Q: The target is a dihydrofolate reductase from Pseudomonadota: MTLPLILVVAVADNGVIGRDNRLLWRLRTDLKRFRELTWGKPMIMGRKTFESIGKPLPGRATIVLTREPGFSAEGVHVARGWDEAVAMGQEIAVRMGADAVAVAGGAEIYALALPHVARIHLTQVHTAPEGDAIFPDFDRSAFTETRRSEHPKGADDEHPFTFIDFERRSRSRQG

The starting minibinder is: DFEEIIEKYRKTGDVEKLREELKKFIEELGKLSEEEVQRIAKELEELAQKGGSTDEVADKFLEMVKDDPKLYTRAQINILA

Computed backbone of the complex, before any changes:
Amino acid sequence: MTLPLILVVAVADNGVIGRDNRLLWRLRTDLKRFRELTWGKPMIMGRKTFESIGKPLPGRATIVLTREPGFSAEGVHVARGWDEAVAMGQEIAVRMGADAVAVAGGAEIYALALPHVARIHLTQVHTAPEGDAIFPDFDRSAFTETRRSEHPKGADDEHPFTFIDFERRSRSRQG
Amino acid sequence: DFEEIIEKYRKTGDVEKLREELKKFIEELGKLSEEEVQRIAKELEELAQKGGSTDEVADKFLEMVKDDPKLYTRAQINILA
């Protein structure tokens, strides 16, 4: 029995997702949505993403996928390959009573995850900053857009943004 | 959970527990001296004691660390996400 993988990302109009292990924008609304989407779930991320967070987030089980020898952190599950990370996520999700395994960056982890995810929760941030981390290209024809919600710049959000949800198409329809 | 720290104080009035948990939360972000941790925790504790909401206490914290981009990132994520 395999629970779906869901990918959560905030990406600028020019494809940038980060720079030097930091957020490039202040979007309280998006961070609260990230919490809602990931709460009660295992969450796969890369080492650099974990280091930018600094510690495991409450209410989630943190899985760091890294090849760095000897990496460990208190309260963190460590996987050394994609298949191990997914298997670990599946086991933890069952134990937690979760309905999915979440994937939370960075670019390398997104690239590994994109061929396998059932859903993408994308926040399109309407800015074009300089940055060194780029969201990978993916086969958009494999997905259907299921939700779009435009948000003008609010008092708590530095830029306007759009929430866009994608769902992977049925295999029978695509081939 | 930052929200739980403030809400627990609202329910119990336990100032010592509030102080202790705020210090721990701030320390776990890393990159701060013990002196800075204590200064920030004191400011947040005082605001909570005056009746500051969770959002108001969070805003104060973010304001106090906004000039260090990596710490600001950590604070935003750990408070809001």

Where do they meet?

A: The binder's last helix, helix 5, lies across a site that combines hydrophobic target residues, including Leu23, Leu31, Phe34, Ile53 and Leu57, with basic ones such as Arg22, Arg26, Arg28, Lys32, Arg35 and Lys55. All structures and binding effects here are inferred by computation, not measured.

Q: Binder Asp1 forms a salt bridge with target Arg35, Tyr72 grazes target Arg26, and Thr73 rests on target Arg22 and Leu23, hydrogen-bonding to the latter's backbone. What does D1Y/Y72Q/T73Y do?

A: Predicted binding is greatly reduced. Binder Tyr1 and Gln72 make only faint contacts, although Glu3 takes over the salt bridge. Tyr73 lies against target Leu23 and Ser52, while binder Ile77 loses Leu23. The bulky ring may displace the helix, but the mutations are not separated.

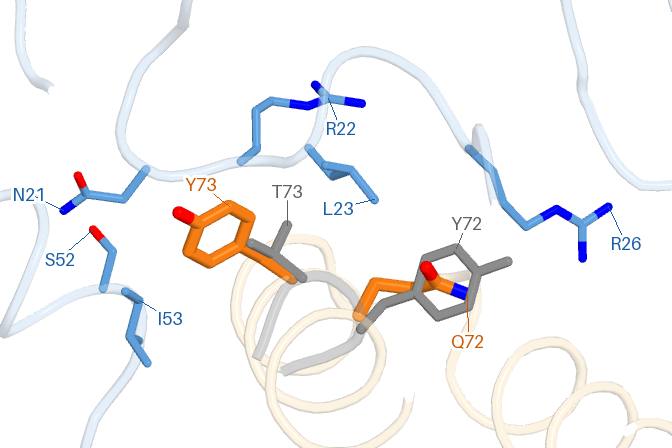
T73Y and Y72Q near target Arg22, Leu23, Arg26 and Ser52, with old side chains gray, new ones orange and target residues blue. Dashes in these pictures mark polar contacts in a single prediction; the description keeps to bonds found in a majority of the models.

Q: Binder Phe25 just brushes target Lys55. How does F25E fare?

A: It ranks lower. The glutamate also only brushes the lysine, forming no salt bridge, and binder Asp1 loses its pairing with target Arg35. The phenylalanine may help support the binder's own fold.

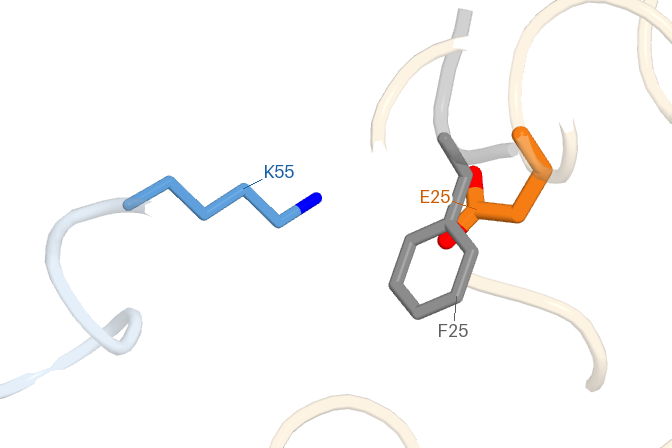
F25E beside target Lys55.

Q: Binder Asp59 pairs with target Arg28, while Arg74 hydrogen-bonds to the backbone of target Glu51 and lies against Gly54. What about D59N/R74M?

A: It is predicted to be neutral, so the parent sequence stays. Binder Asn59 hydrogen-bonds to target Arg28 and Asp156, and Met74 keeps the Gly54 contact. A long, flexible side chain may replace much of what arginine offers, unless one mutation is masking the other.

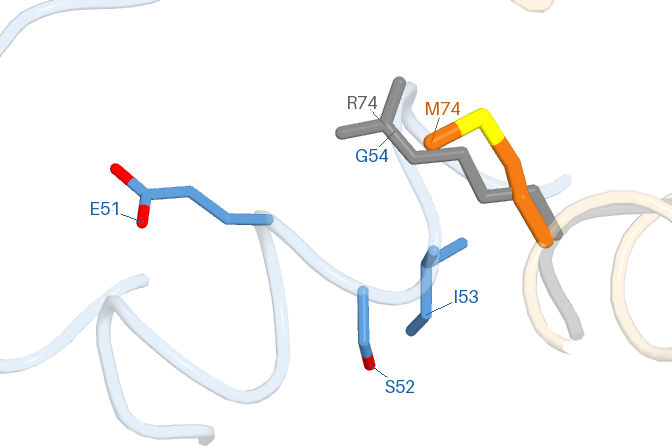
R74M beside target Glu51, Ser52, Ile53 and Gly54.

Q: R74V/A81Y changes that arginine along with binder Ala81, which sits against target Phe34 and hydrogen-bonds through its backbone to target Arg60. What happens?

A: There is a large predicted loss, and the binder has no reliable placement. Tyrosine may be too big for the space at the chain's end.

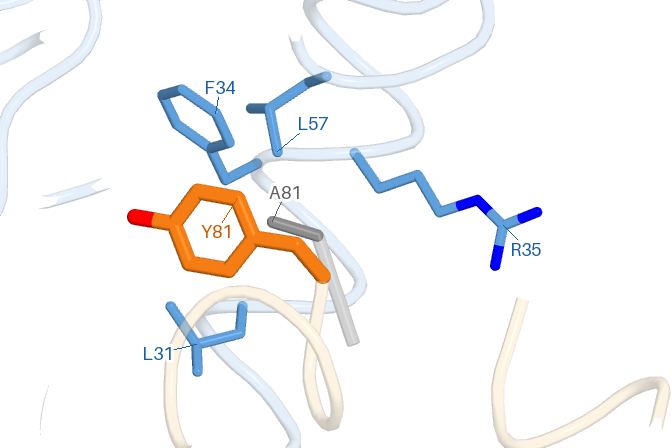
A81Y near target Leu31, Phe34, Arg35 and Leu57.

Q: And R74V alone, replacing the side chain that reaches target Glu51 and Gly54?

A: That is predicted to be deleterious, though less so than the pair, suggesting that A81Y adds its own cost. Valine only skims target Ser52 and Ile53. It is probably too short, and its branching is less suited to a helix.

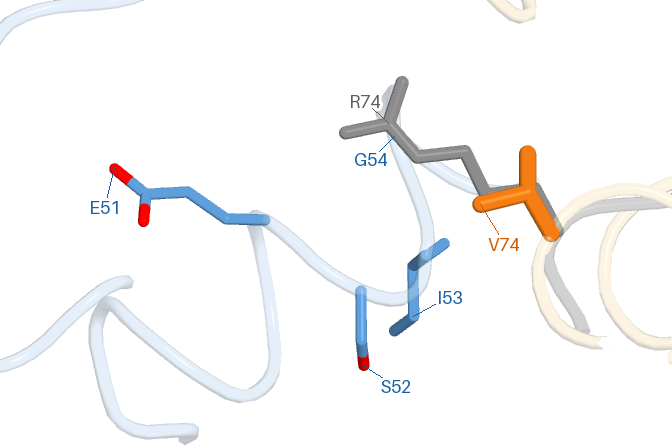
R74V beside target Glu51, Ser52, Ile53 and Gly54.

Q: Binder Leu62 has no lasting target contact, Arg74 bonds to the target's Glu51 backbone, and Asn78 bonds to its Ile53 backbone while touching Lys55. What of L62Y/R74W/N78L?

A: This variant ranks far lower, with no dependable model of the complex. Neither new side chain at 74 or 78 resembles the flexible or amide donor it replaces, which may matter against exposed backbone, but no single mutation can be blamed.

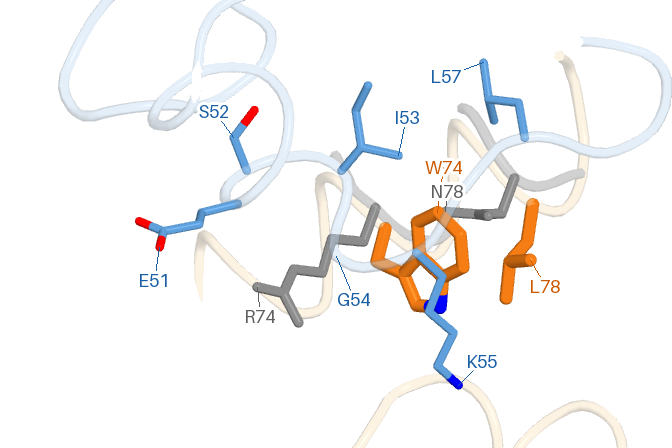
R74W and N78L along target Glu51 to Lys55 and Leu57.

Q: D1K/P69A/Q76H alters binder residues that meet target Arg35, Arg22 and Arg26, respectively. What is the result?

A: It is expected to reduce affinity sharply. Binder Lys1 makes no lasting contact, and Glu3 pairs with target Arg35 instead. Ala69 keeps target Arg22, and His76 touches target Leu23, Arg26 and Leu31. Binder Thr73 and Ile77 each lose some packing, so the histidine's broader contact may come with a shifted helix.

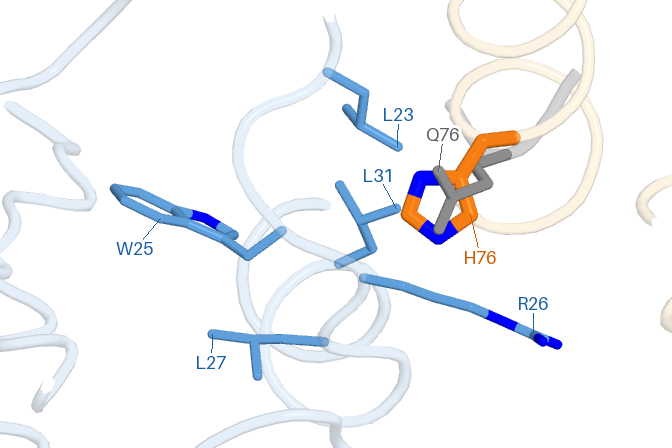
Q76H near target Leu23, Trp25, Arg26, Leu27 and Leu31.

Q: Binder Ile26 has no stable target contact, Thr73 engages target Arg22 and Leu23, and Leu80 lies on target Arg28 and Leu31. How does I26V/T73A/L80I compare?

A: Predicted binding is improved, and this becomes the parent sequence. Binder Val26 still makes no stable contact, Ala73 only grazes its neighbors, and Ile80 extends its packing to target Lys32. That added surface or alanine's preference for helices could contribute, but this variant cannot apportion credit.

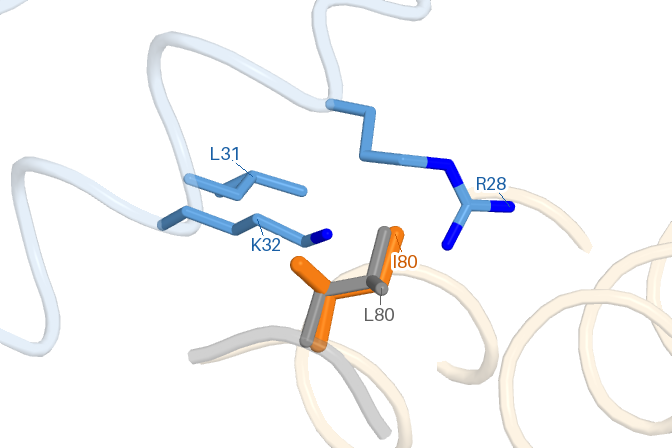
L80I against target Arg28, Leu31 and Lys32.

Q: In this parent sequence, Met64 has no persistent target contact and Asn78 hydrogen-bonds to the backbone of target Ile53. What does M64Q/N78Q bring?

A: A predicted gain, and both mutations are carried forward. Binder Gln78 preserves the hydrogen bond and also rests on target Lys55. Its extra methylene plausibly lets it do both, though Gln64 could help indirectly without engaging the target.

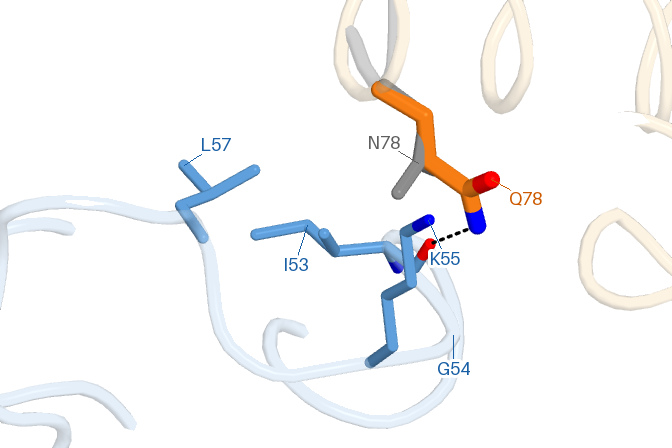
N78Q beside target Ile53, Gly54, Lys55 and Leu57.

Q: Binder Leu62 grazes target Arg28, Lys70 pairs with target Asp20 and touches Arg22, and Ile80 covers target Arg28, Leu31 and Lys32. What about L62D/K70Y/I80E?

A: It is predicted to be strongly deleterious, and no trustworthy pose emerges. Removing the lysine's charge and replacing hydrophobic side chains with acids could each hurt, at the interface or within the binder.

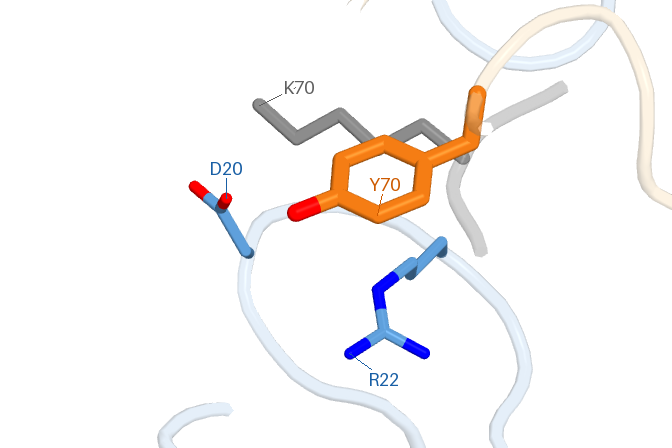
K70Y near target Asp20 and Arg22, with the variant overlaid on the parent sequence's pose.

Q: Binder Asp59 pairs with target Arg28 but also sits near the like charge of target Asp156. What if it changes together with Ile80, the partner of target Arg28, Leu31 and Lys32, in D59T/I80Y?

A: Predicted binding is essentially unchanged, and neither mutation is kept. Binder Thr59 loses the salt bridge and only brushes target Asp156, while Tyr80 covers the same residues as isoleucine. Binder Glu3 also loses its pairing with target Arg35. An aromatic ring appears to fit at 80, though gains and losses may be cancelling.

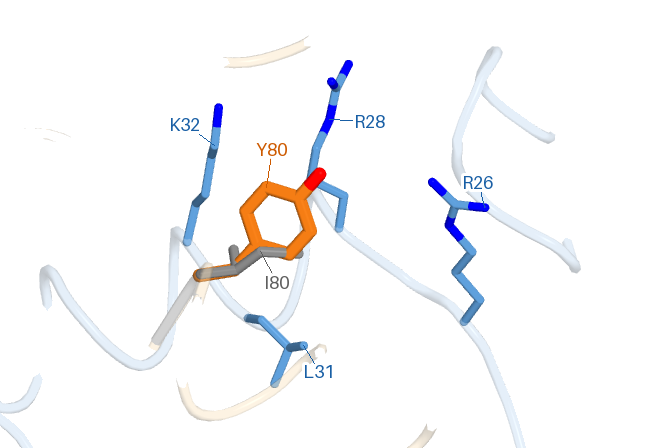
I80Y near target Arg26, Arg28, Leu31 and Lys32.

Q: Binder Glu28 forms a salt bridge with target Lys55, and Gln78 touches that lysine while bonding to the target's Ile53 backbone. How does E28K/Q78K rank?

A: Far lower, with the binder's position left uncertain. Both mutations introduce positive charge where the parent sequence meets target Lys55, so repulsion is a likely cause.

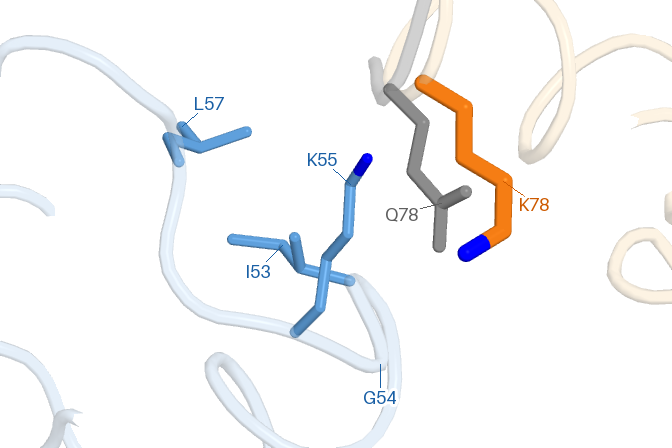
Q78K beside target Ile53, Gly54, Lys55 and Leu57.

Q: Binder Phe25 lightly touches target Lys55, and Asp55 pairs with target Arg28 and Lys32. What does F25L/D55E do?

A: It is expected to reduce affinity. Binder Leu25 has no lasting target contact, and Glu55 retains only the bridge to target Lys32. The shorter acid may be better placed, although F25E also ranks lower, so losing the ring could matter too.

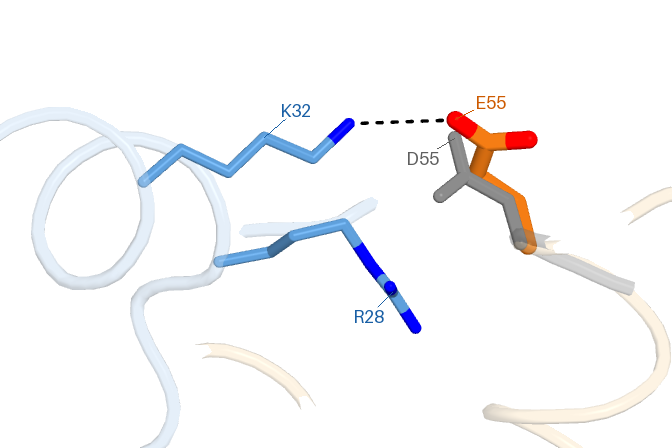
D55E near target Arg28 and Lys32.

Q: Binder Glu28 pairs with target Lys55, Arg74 now bonds to the backbone of target Glu51 and Ser52, and Ile77 nestles among target Leu23, Ile53 and Leu57. What about E28S/R74M/I77S?

A: Predicted binding is much reduced, and no convincing complex forms in the model. Methionine at 74 is tolerated alongside D59N, so suspicion falls more on the lost acid and on serine, which is small and polar for that hydrophobic patch.

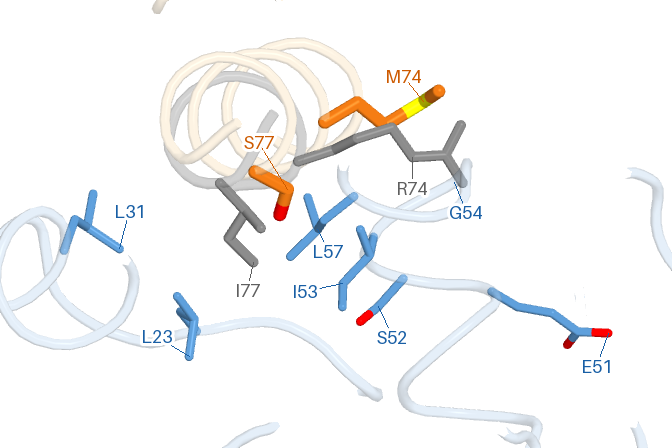
I77S and R74M near target Leu23, Leu31, Glu51 to Gly54 and Leu57.

Q: D59E/R74Q changes the binder's acid at target Arg28 and its hydrogen-bond donor to the target's Glu51 and Ser52 backbone. How does it fare?

A: The predicted loss is large. Binder Glu59 keeps its salt bridge, while Gln74 lies on target Ile53 and Gly54 without those hydrogen bonds. Elsewhere, binder Gln78 and Ala81 gain hydrogen bonds, but Asp55 loses target Lys32 and Lys70 loses target Arg22. The binder may sit differently, since the missing bonds at 74 are also absent with the tolerated methionine.

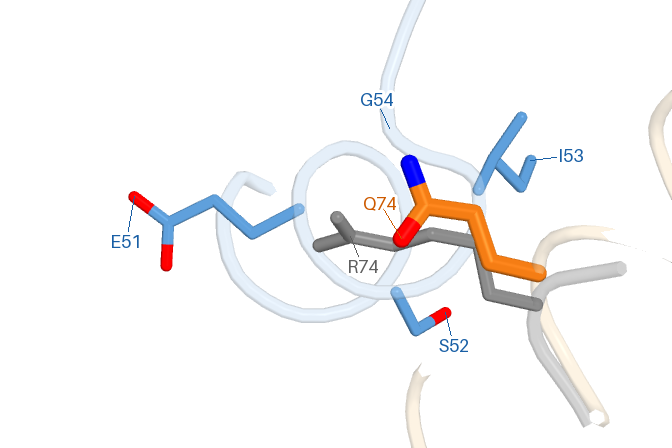
R74Q beside target Glu51, Ser52, Ile53 and Gly54.

Q: Binder Ala73 makes only glancing contact with target Arg22 and Leu23. What does the reversion A73T do?

A: It is predicted to be strongly deleterious. Threonine packs more fully on both residues, and the binder gains contacts at target Gly54 and Lys55. However, binder Asp1 and Glu3 lose their bridges to target Arg35, and Asp55 loses target Lys32. A larger residue here may tilt the binder away from these partners. This single mutation supports a role for Ala73 in the earlier gain.

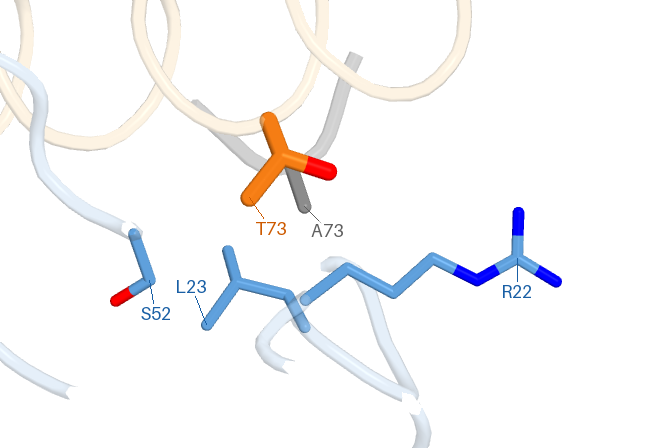
A73T near target Arg22, Leu23 and Ser52.

Q: Binder Ile80 rests on target Arg28, Leu31 and Lys32. What about I80R?

A: It ranks lower. The arginine still touches target Arg28 and Leu31 but brings its positive charge close to Arg28, and binder Asp55 loses its bridge to target Lys32. Repulsion from this basic rim is the probable reason.

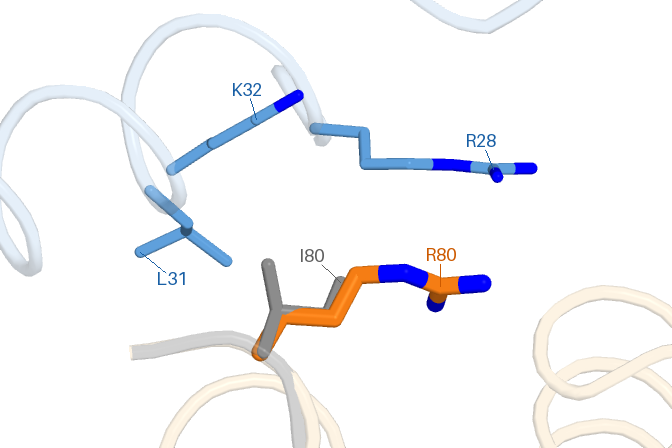
I80R against target Arg28, Leu31 and Lys32.

Q: And I80F, replacing the same isoleucine at target Arg28, Leu31 and Lys32?

A: It is predicted to be beneficial and is kept. Phenylalanine meets the same residues, and the gain comes despite binder Glu3 losing its bridge to target Arg35 and Asp55 its bridge to target Arg28. The broad, uncharged ring may better cover the leucine and the hydrocarbon stems of its basic neighbors. Binder Asp59 is also no longer close to target Asp156.

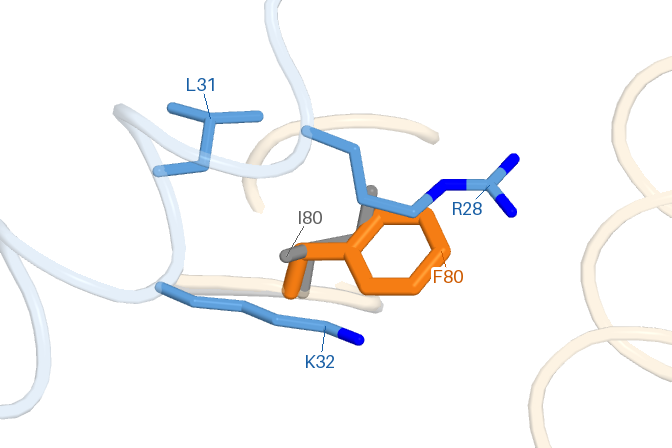
I80F against target Arg28, Leu31 and Lys32.

Q: Which design is best overall?

A: That last variant, which carries I26V/M64Q/T73A/N78Q/L80F relative to the start. It ranks far higher than the starting design, and its interface is modelled with confidence. Its sequence is: DFEEIIEKYRKTGDVEKLREELKKFVEELGKLSEEEVQRIAKELEELAQKGGSTDEVADKFLEQVKDDPKLYARAQIQIFA

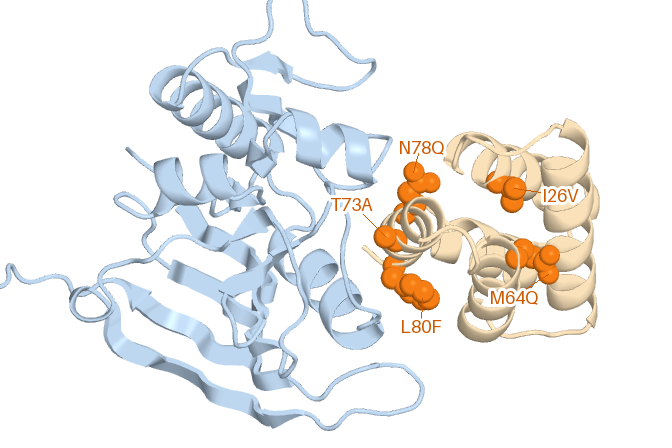
The final complex, with the target pale blue, the binder pale orange and side chains that differ from the start as orange spheres.

Q: What does this target want from a binder?

A: The predictions favor a helix with hydrophobic anchors and room for only small residues at certain points. Single mutations support phenylalanine at binder position 80, over target Arg28, Leu31 and Lys32, and alanine over threonine at 73. They also favor long Arg74 over valine beside the target's Glu51 and Ser52 backbone, and Phe25 over glutamate.

With less direct support, they favor Ile77 against target Ile53 and Leu57, a small Ala81 by target Phe34, and Gln78 bonding to the target's Ile53 backbone. Around these, binder Asp1, Glu28, Asp55 and Asp59 pair with target Arg35, Lys55, Lys32 and Arg28, respectively, although Asp59 appears replaceable. Binder Lys70 complements target Asp20.

The predictions disfavor positive charge facing the target's basic rim, bulk at binder positions 73 and 81, and a short side chain at 74 or a small polar one at 77. Extra contact at one position is expected to help only if the rest of the binder stays well seated.